Client: The site I want to bind on a DUF2470 domain-containing protein, from the Bacteroidota/Chlorobiota group, mixes acidic side chains, histidines and hydrophobic residues on its helices. How does a minibinder cover the greasy parts while satisfying the polar ones?

The target sequence is: MEQRDHVLSEEDAARIIDHMNDEHEDDLLLFAQVYAGAAGATSARMTGIDSEGITLDVTVGNDDSKEIRIEFDTTLHTPEDAHRALVDMALNARG

The starting binder is: SRRRRRRLKRIVRRIIAAIIRRVLDRLAASGIISPRTAERLFVYLVMLPDDEPVDAIVDAIEQ

Modelled complex:
Amino acid sequence: MEQRDHVLSEEDAARIIDHMNDEHEDDLLLFAQVYAGAAGATSARMTGIDSEGITLDVTVGNDDSKEIRIEFDTTLHTPEDAHRALVDMALNARG
Amino acid sequence: SRRRRRRLKRIVRRIIAAIIRRVLDRLAASGIISPRTAERLFVYLVMLPDDEPVDAIVDAIEQ
């Protein structure tokens, strides 16, 4: 995906991606199930984040992964907004 | 060494998260906060935390 983003540097995006993949895989799976309708998903990994949303690679069982895109409710304006947005998404997905 | 530091940071971060969970569970059980508030605080504190305290601990271990 070719996106340019003035809010998140490549370093910030990489840090967020690494942290979410390392520590919050369960939330990423919930994101795929809740926000993208991938009810049968068995794993998800974040591959991208920018001011407008996140990109996940989502797997059902042993199938090849599929890329999905989830947009934030509002465009991010600061890197701190990414923290708030992901926390809000997780809390909403958990119910 | 970078791989060792990354692993050490992950271990420290997870220990801190476990402590945070225990404290929040105790506060909720005591009625000081609601279970929902405990959940919101937990997610806020463990998702994308400030790494400064973790870095300080890891630096001390590696010194």

Consultant: Every structure and binding effect here is a model prediction, not an experimental finding. At the start, the binder's first helix offers R6, R13 and R14 to the target's acidic D22 and E23. Its second helix lies against the target's V87 and L91, and the following loop puts M47, L48 and P49 among the target's I16, H19, M20, H24, H83 and L86. Each step is compared with the baseline, the best design so far.

Client: Briefly describe the binding consequence of L48W+P49K.

Consultant: A large predicted decline. The binder's L48 rests against the target's I16, H19 and H83, and P49 against H19. The variant cannot be placed reliably, so its contacts are unknown, though a bulky ring and a charge may fit poorly here. The starting design remains the baseline.

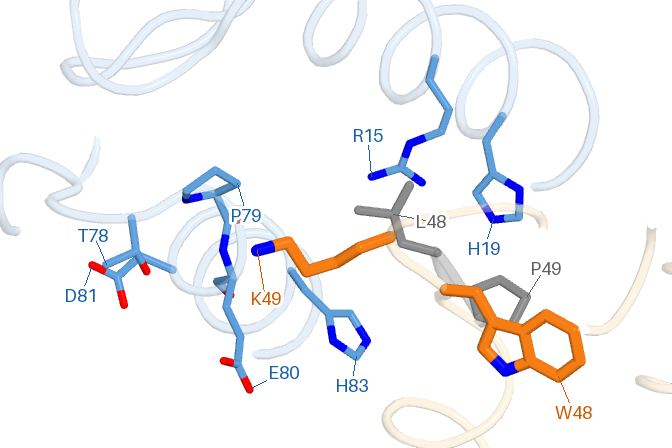
L48W+P49K laid onto the earlier pose near the target's H19 and H83, with old side chains gray, new ones orange and target residues blue. In every panel, a dashed line is a polar contact in that particular model; only those that persist from model to model count as bonds in the text.

Client: Tell me what V43L+V46T does to affinity.

Consultant: It raises predicted affinity, and this becomes the baseline. In the second helix, V43 touches the target's V87 and L91, whereas the longer leucine reaches A90, L91 and R94. T46 keeps the backbone hydrogen bonds to the target's H19 and H24, and the binder's E39 now meets L91. Leucine's reach may help, but the replacements share the credit.

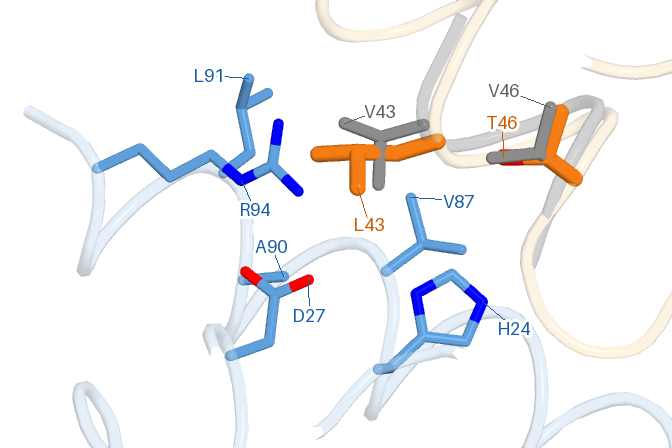
V43L+V46T with the target's H24, A90, L91 and R94.

Client: Does E39F+L48P reduce the binder's hold?

Consultant: Yes, the modelled hold is reduced, so the baseline stays. F39 lies against the target's L91 and R94 but cannot keep glutamate's salt bridge to R94. Proline gives up L48's contacts and backbone hydrogen bond to the target's H19, only grazing R15. New salt bridges from the first helix apparently do not compensate.

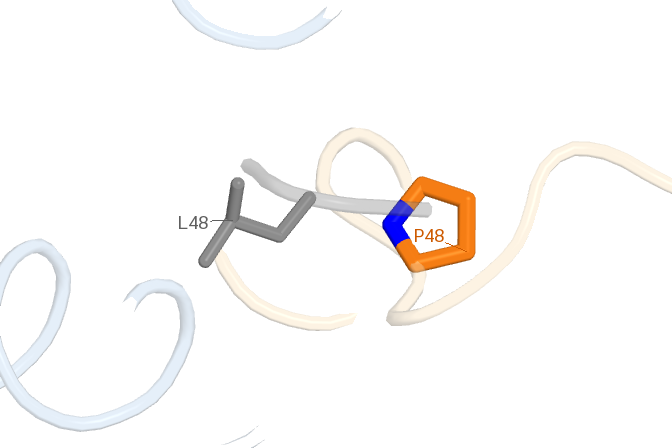
L48P, with the old binder laid onto the new pose and no target residue close enough to draw.

Client: What would you expect R36Q+L43F to do to binding strength?

Consultant: Probably weaken it greatly, so neither is kept. The binder's R36 and L43 both touch the target's L91, and the variant has no dependable placement. A rigid ring may not fit where leucine does, though losing the arginine could also matter.

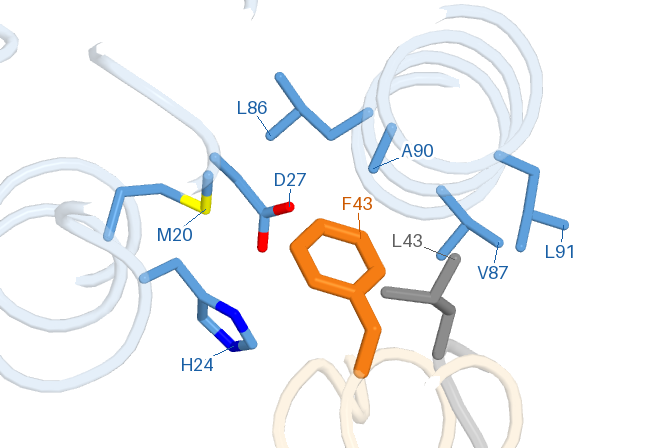
L43F with the target's V87, A90 and L91.

Client: Sum up the effect of L43V+L48R.

Consultant: A steep predicted decline, leaving the baseline in place. Valine returns to the target's V87 and L91, giving up A90 and R94. R48 keeps the backbone bond to the target's H19 and touches H83, but leaves I16. Both positions seem to lose hydrophobic coverage.

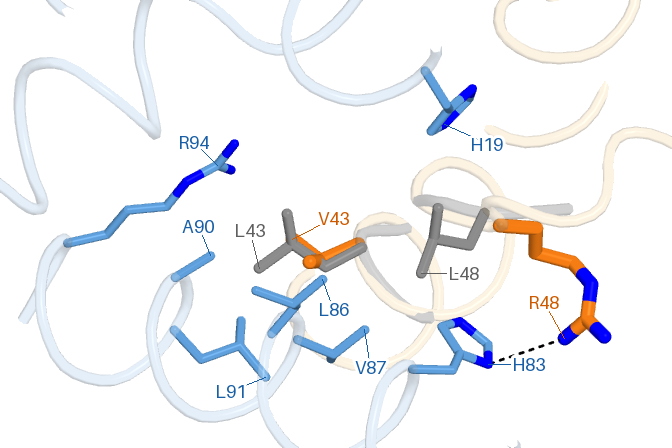
L43V+L48R with the target's H19, H83, V87 and L91.

Client: What does E39M+L48A do to affinity?

Consultant: It lowers it in the model, and both are dropped. M39 touches the target's L91 and R94 without the salt bridge, while A48 only brushes H19 and H83. As with E39F+L48P, a charge pair and leucine's contacts vanish together, so their costs cannot be separated.

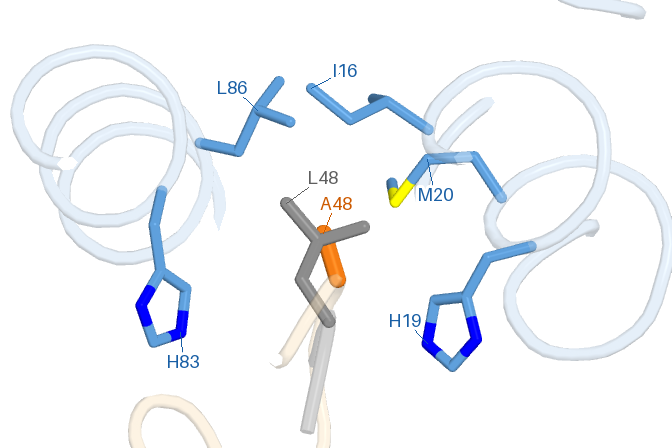
L48A with the target's I16, H19 and H83.

Client: Does R10H+L43P loosen the hold?

Consultant: Yes, the predicted hold is far looser, with no trustworthy arrangement, so the baseline stands. The binder's R10 only skims the target's E23, whereas L43 sits against A90, L91 and R94. Proline lacks a backbone hydrogen donor and may distort the second helix, making it the likelier cause.

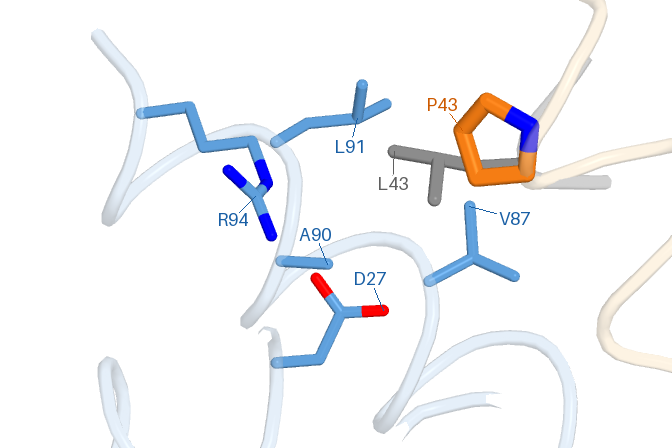
L43P with the target's A90, L91 and R94.

Client: What would you expect from R10A+Y44D?

Consultant: Probably weaker binding, so we keep the baseline. Position 10 stays marginal beside the target's E23. D44 retains the backbone bond to the target's H83 and gains a salt bridge to R84, but loses tyrosine's packing against H83. The binder loop's hydrogen bonds also rearrange. An exposed charge pair may be poor payment for those changes.

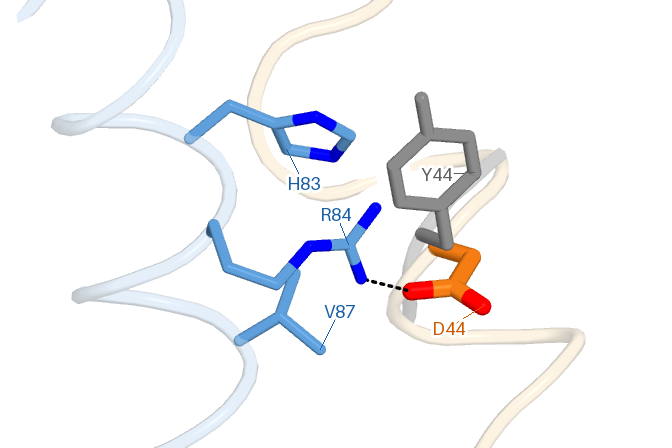
Y44D with the target's H83, R84 and V87.

Client: Describe the consequence of R13Q+L43A.

Consultant: A large computed decline, and neither carries forward. Glutamine removes the charge that pairs the binder's R13 with the target's E23, and alanine is probably too short to cover A90, L91 and R94. The variant's position is too uncertain to show which matters more.

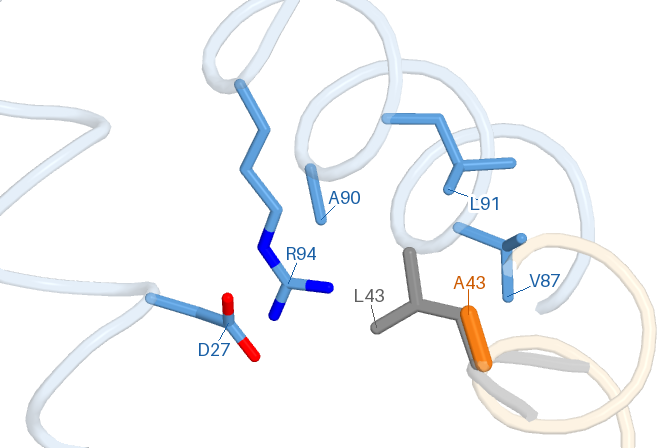
L43A with the target's A90, L91 and R94.

Client: Tell me how R13Q+L48F affects affinity.

Consultant: It sharply lowers predicted affinity, so the baseline holds. F48 spreads over the target's H19, M20, H83, L86 and V87, but lacks leucine's I16 contact and backbone bond to H19. Q13 makes no lasting contact, and the binder's R14 also loses its salt bridge to the target's E23. Those losses may outweigh the ring's wider coverage.

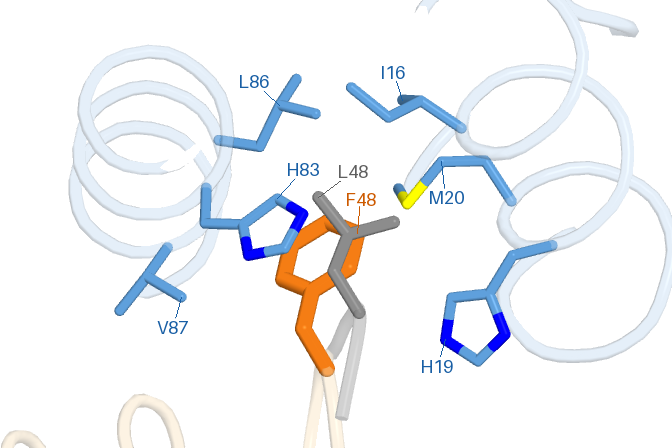
L48F with the target's H19, M20, H83, L86 and V87.

Client: Does R10Y+R14N reduce the hold?

Consultant: Yes, the modelled hold weakens, and both are set aside. Y10 only grazes the target's acids. R14 bonds to the backbone of the target's D22 and pairs with E23, while the short, neutral asparagine does neither. That loss is the plausible cause.

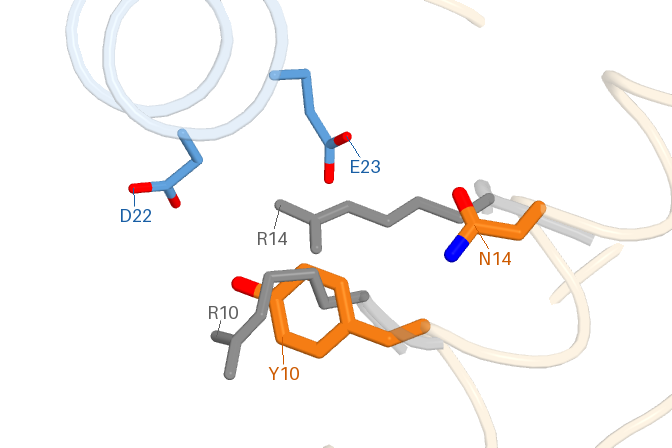
R10Y+R14N with the target's D22 and E23.

Client: What should R13K+T46I do to binding, if anything?

Consultant: Probably weaken it a great deal, so the baseline is unchanged. K13 preserves the salt bridge to the target's E23. I46 keeps the backbone bond to the target's H19, but rests against H24 instead of bonding to it. Valine and threonine both allow that bond, so extra bulk may disturb it, though this modest change hardly explains so large a drop.

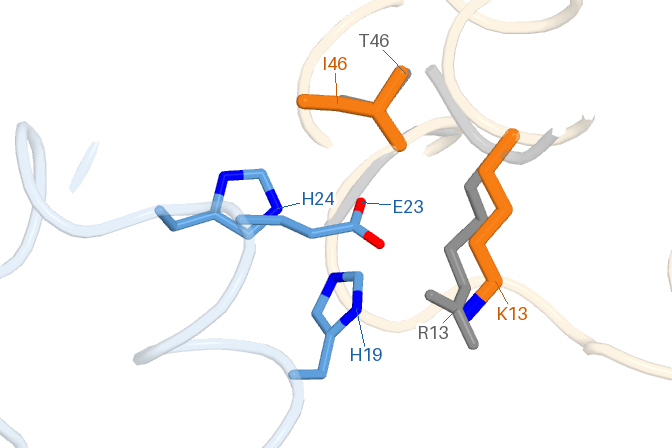
R13K+T46I with the target's H19, E23 and H24.

Client: Give me the short answer on R14L+R21D.

Consultant: A major predicted decline, and neither is retained. L14 loses arginine's links to the target's D22 and E23. D21 removes a positive charge near the target's R94 but forms no stable contact. The result again suggests that position 14 benefits from a long, positive side chain, although D21 may contribute.

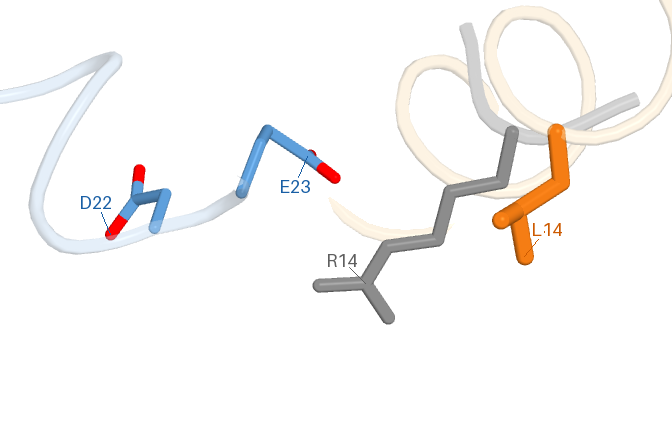
R14L with the target's D22 and E23.

Client: What does L48N+P49F do to affinity?

Consultant: It raises computed affinity, giving a new baseline. N48 only brushes the target's H19 and H83, but F49 covers I16, H19, M20, H83 and L86, where proline touches H19 alone. The ring appears to take over leucine's hydrophobic role and extend it. The binder's first helix also gains contacts with the target's D22 and E23, so the benefit belongs to the pair.

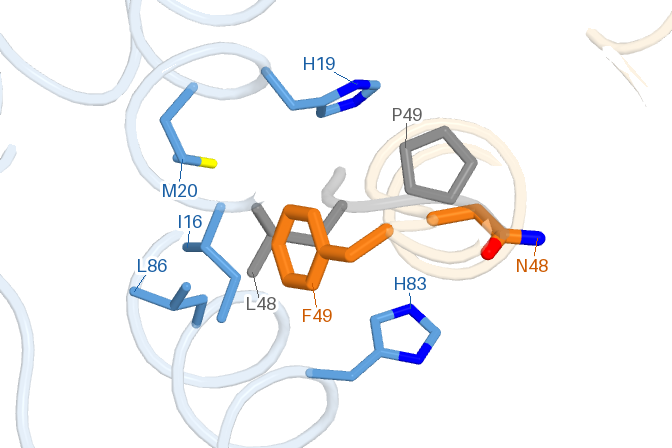
L48N+P49F, with the old binder laid onto the new pose beside the target's I16, H19, M20, H83 and L86.

Client: Does Y44T+M47F weaken the hold?

Consultant: No, the predicted hold becomes firmer, and this is now the baseline. T44 keeps the backbone bond and side-chain contact with the target's H83, giving up V87. F47 retains methionine's contacts with the target's M20, H24, L86 and V87 and adds D27 and A90. The broad ring plausibly fills this hollow better, though threonine may help too.

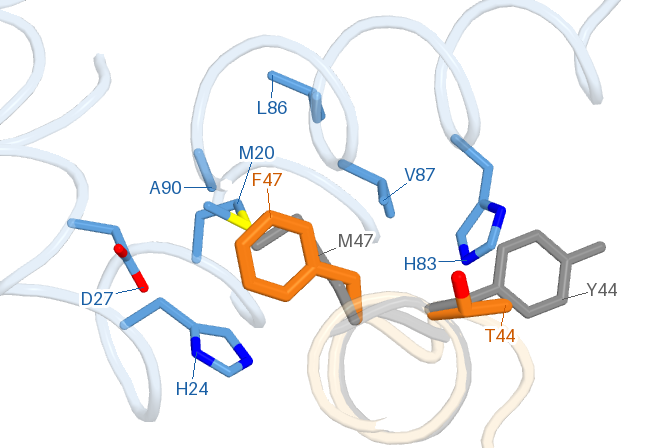
Y44T+M47F with the target's M20, H24, D27, H83, L86, V87 and A90.

Client: What would you expect F47I+F49Q to do?

Consultant: Probably weaken binding severely, so both rings stay. I47 no longer reaches the target's D27 and A90, and polar Q49 only skims H19. The binder's positions 44 and 47 also lose their backbone bonds to the target's H83. The rings may both cover the hydrophobic surface and position the backbone.

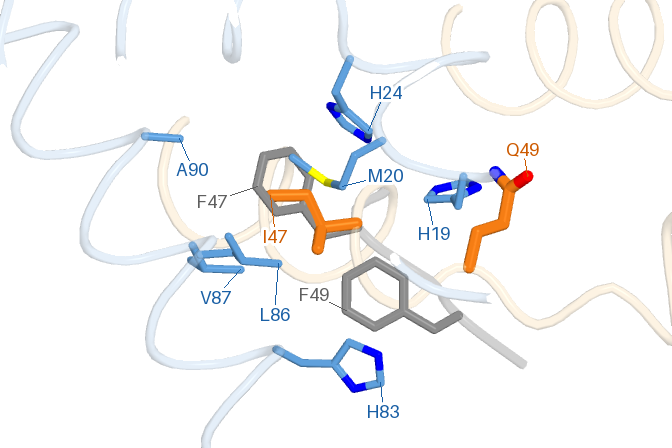
F47I+F49Q with the target's H19, M20, H24, H83 and L86.

Client: Sum up T44Y+F49P.

Consultant: A large predicted decline, so the baseline remains. Y44 regains the target's V87, but P49 touches R15, I16 and H19 while abandoning M20, H83 and L86. Both residues work in earlier baselines alongside L48. With asparagine there instead, the binder probably has too little to cover this patch.

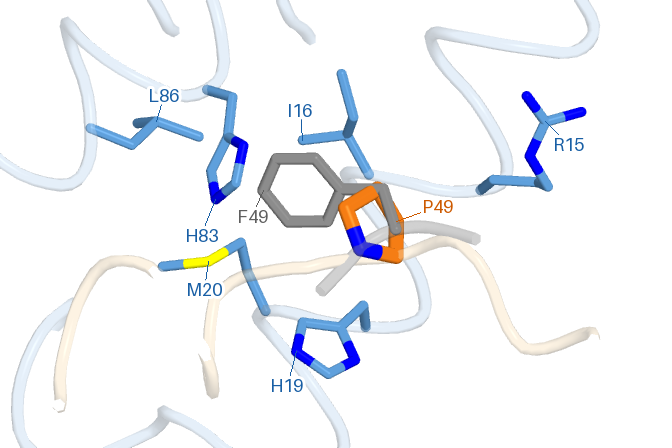
F49P with the target's R15, I16, H19, M20, H83 and L86.

Client: Tell me what L43W+T46N does to affinity.

Consultant: It lowers modelled affinity greatly, and neither is adopted. L43 fits against the target's V87, A90, L91 and R94, and T46 bonds through its backbone to H19 and H24. No credible complex emerges for the variant. Tryptophan may be too bulky, but asparagine cannot be cleared.

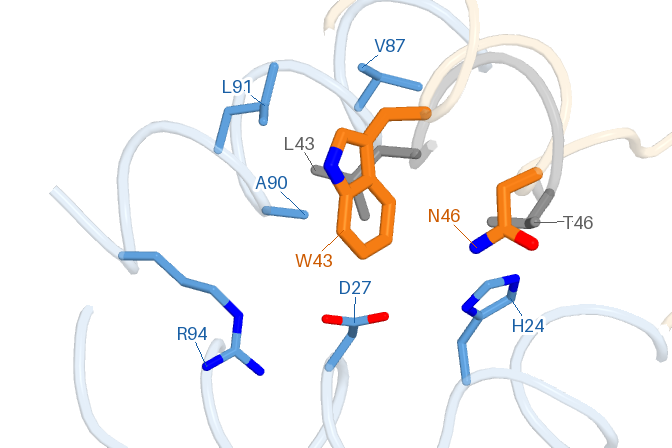
L43W+T46N with the target's H24, V87, A90, L91 and R94.

Client: Which design is best overall?

Consultant: The one carrying V43L+Y44T+V46T+M47F+L48N+P49F. It is predicted to bind far better than the start, with a confidently modelled interface.

Its sequence is: SRRRRRRLKRIVRRIIAAIIRRVLDRLAASGIISPRTAERLFLTLTFNFDDEPVDAIVDAIEQ

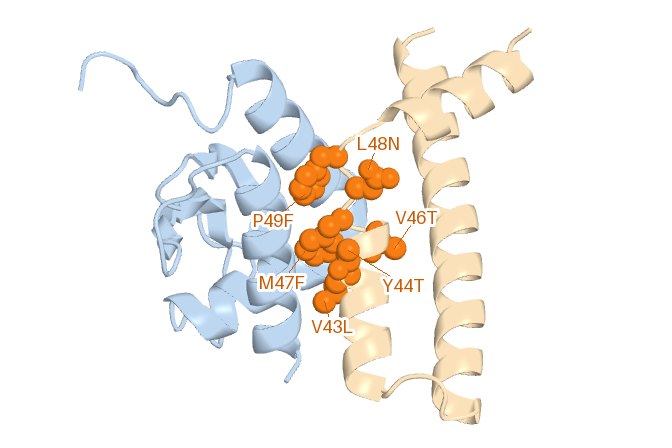
The whole final complex, with the target pale blue, the binder pale orange and side chains that differ from the start as orange spheres.

Client: What does this target want from a binder?

Consultant: The predictions favor two aromatic side chains in the binder's loop: F47 against the target's M20, H24, L86, V87 and A90, and F49 against I16, H19, M20, H83 and L86. With F49 present, position 48 can be polar. They favor a medium-sized aliphatic residue at 43, with leucine reaching the target's A90, L91 and R94. Compact threonines at 44 and 46 accommodate backbone hydrogen bonds to the target's histidines.

Around that core, they favor complementary charges: the binder's R13 and R14 at the target's E23, and E39 at R94. The final design also pairs its R6 with the target's D22 and its R40 with D88.

Replacements always come in pairs, so individual preferences are inferences. With that caveat, the predictions argue against rings, proline or alanine at 43, aspartate at 44, larger residues at 46, neutral ones at 13 or 14, and any loop that leaves the hydrophobic patch around the target's I16, M20 and L86 uncovered.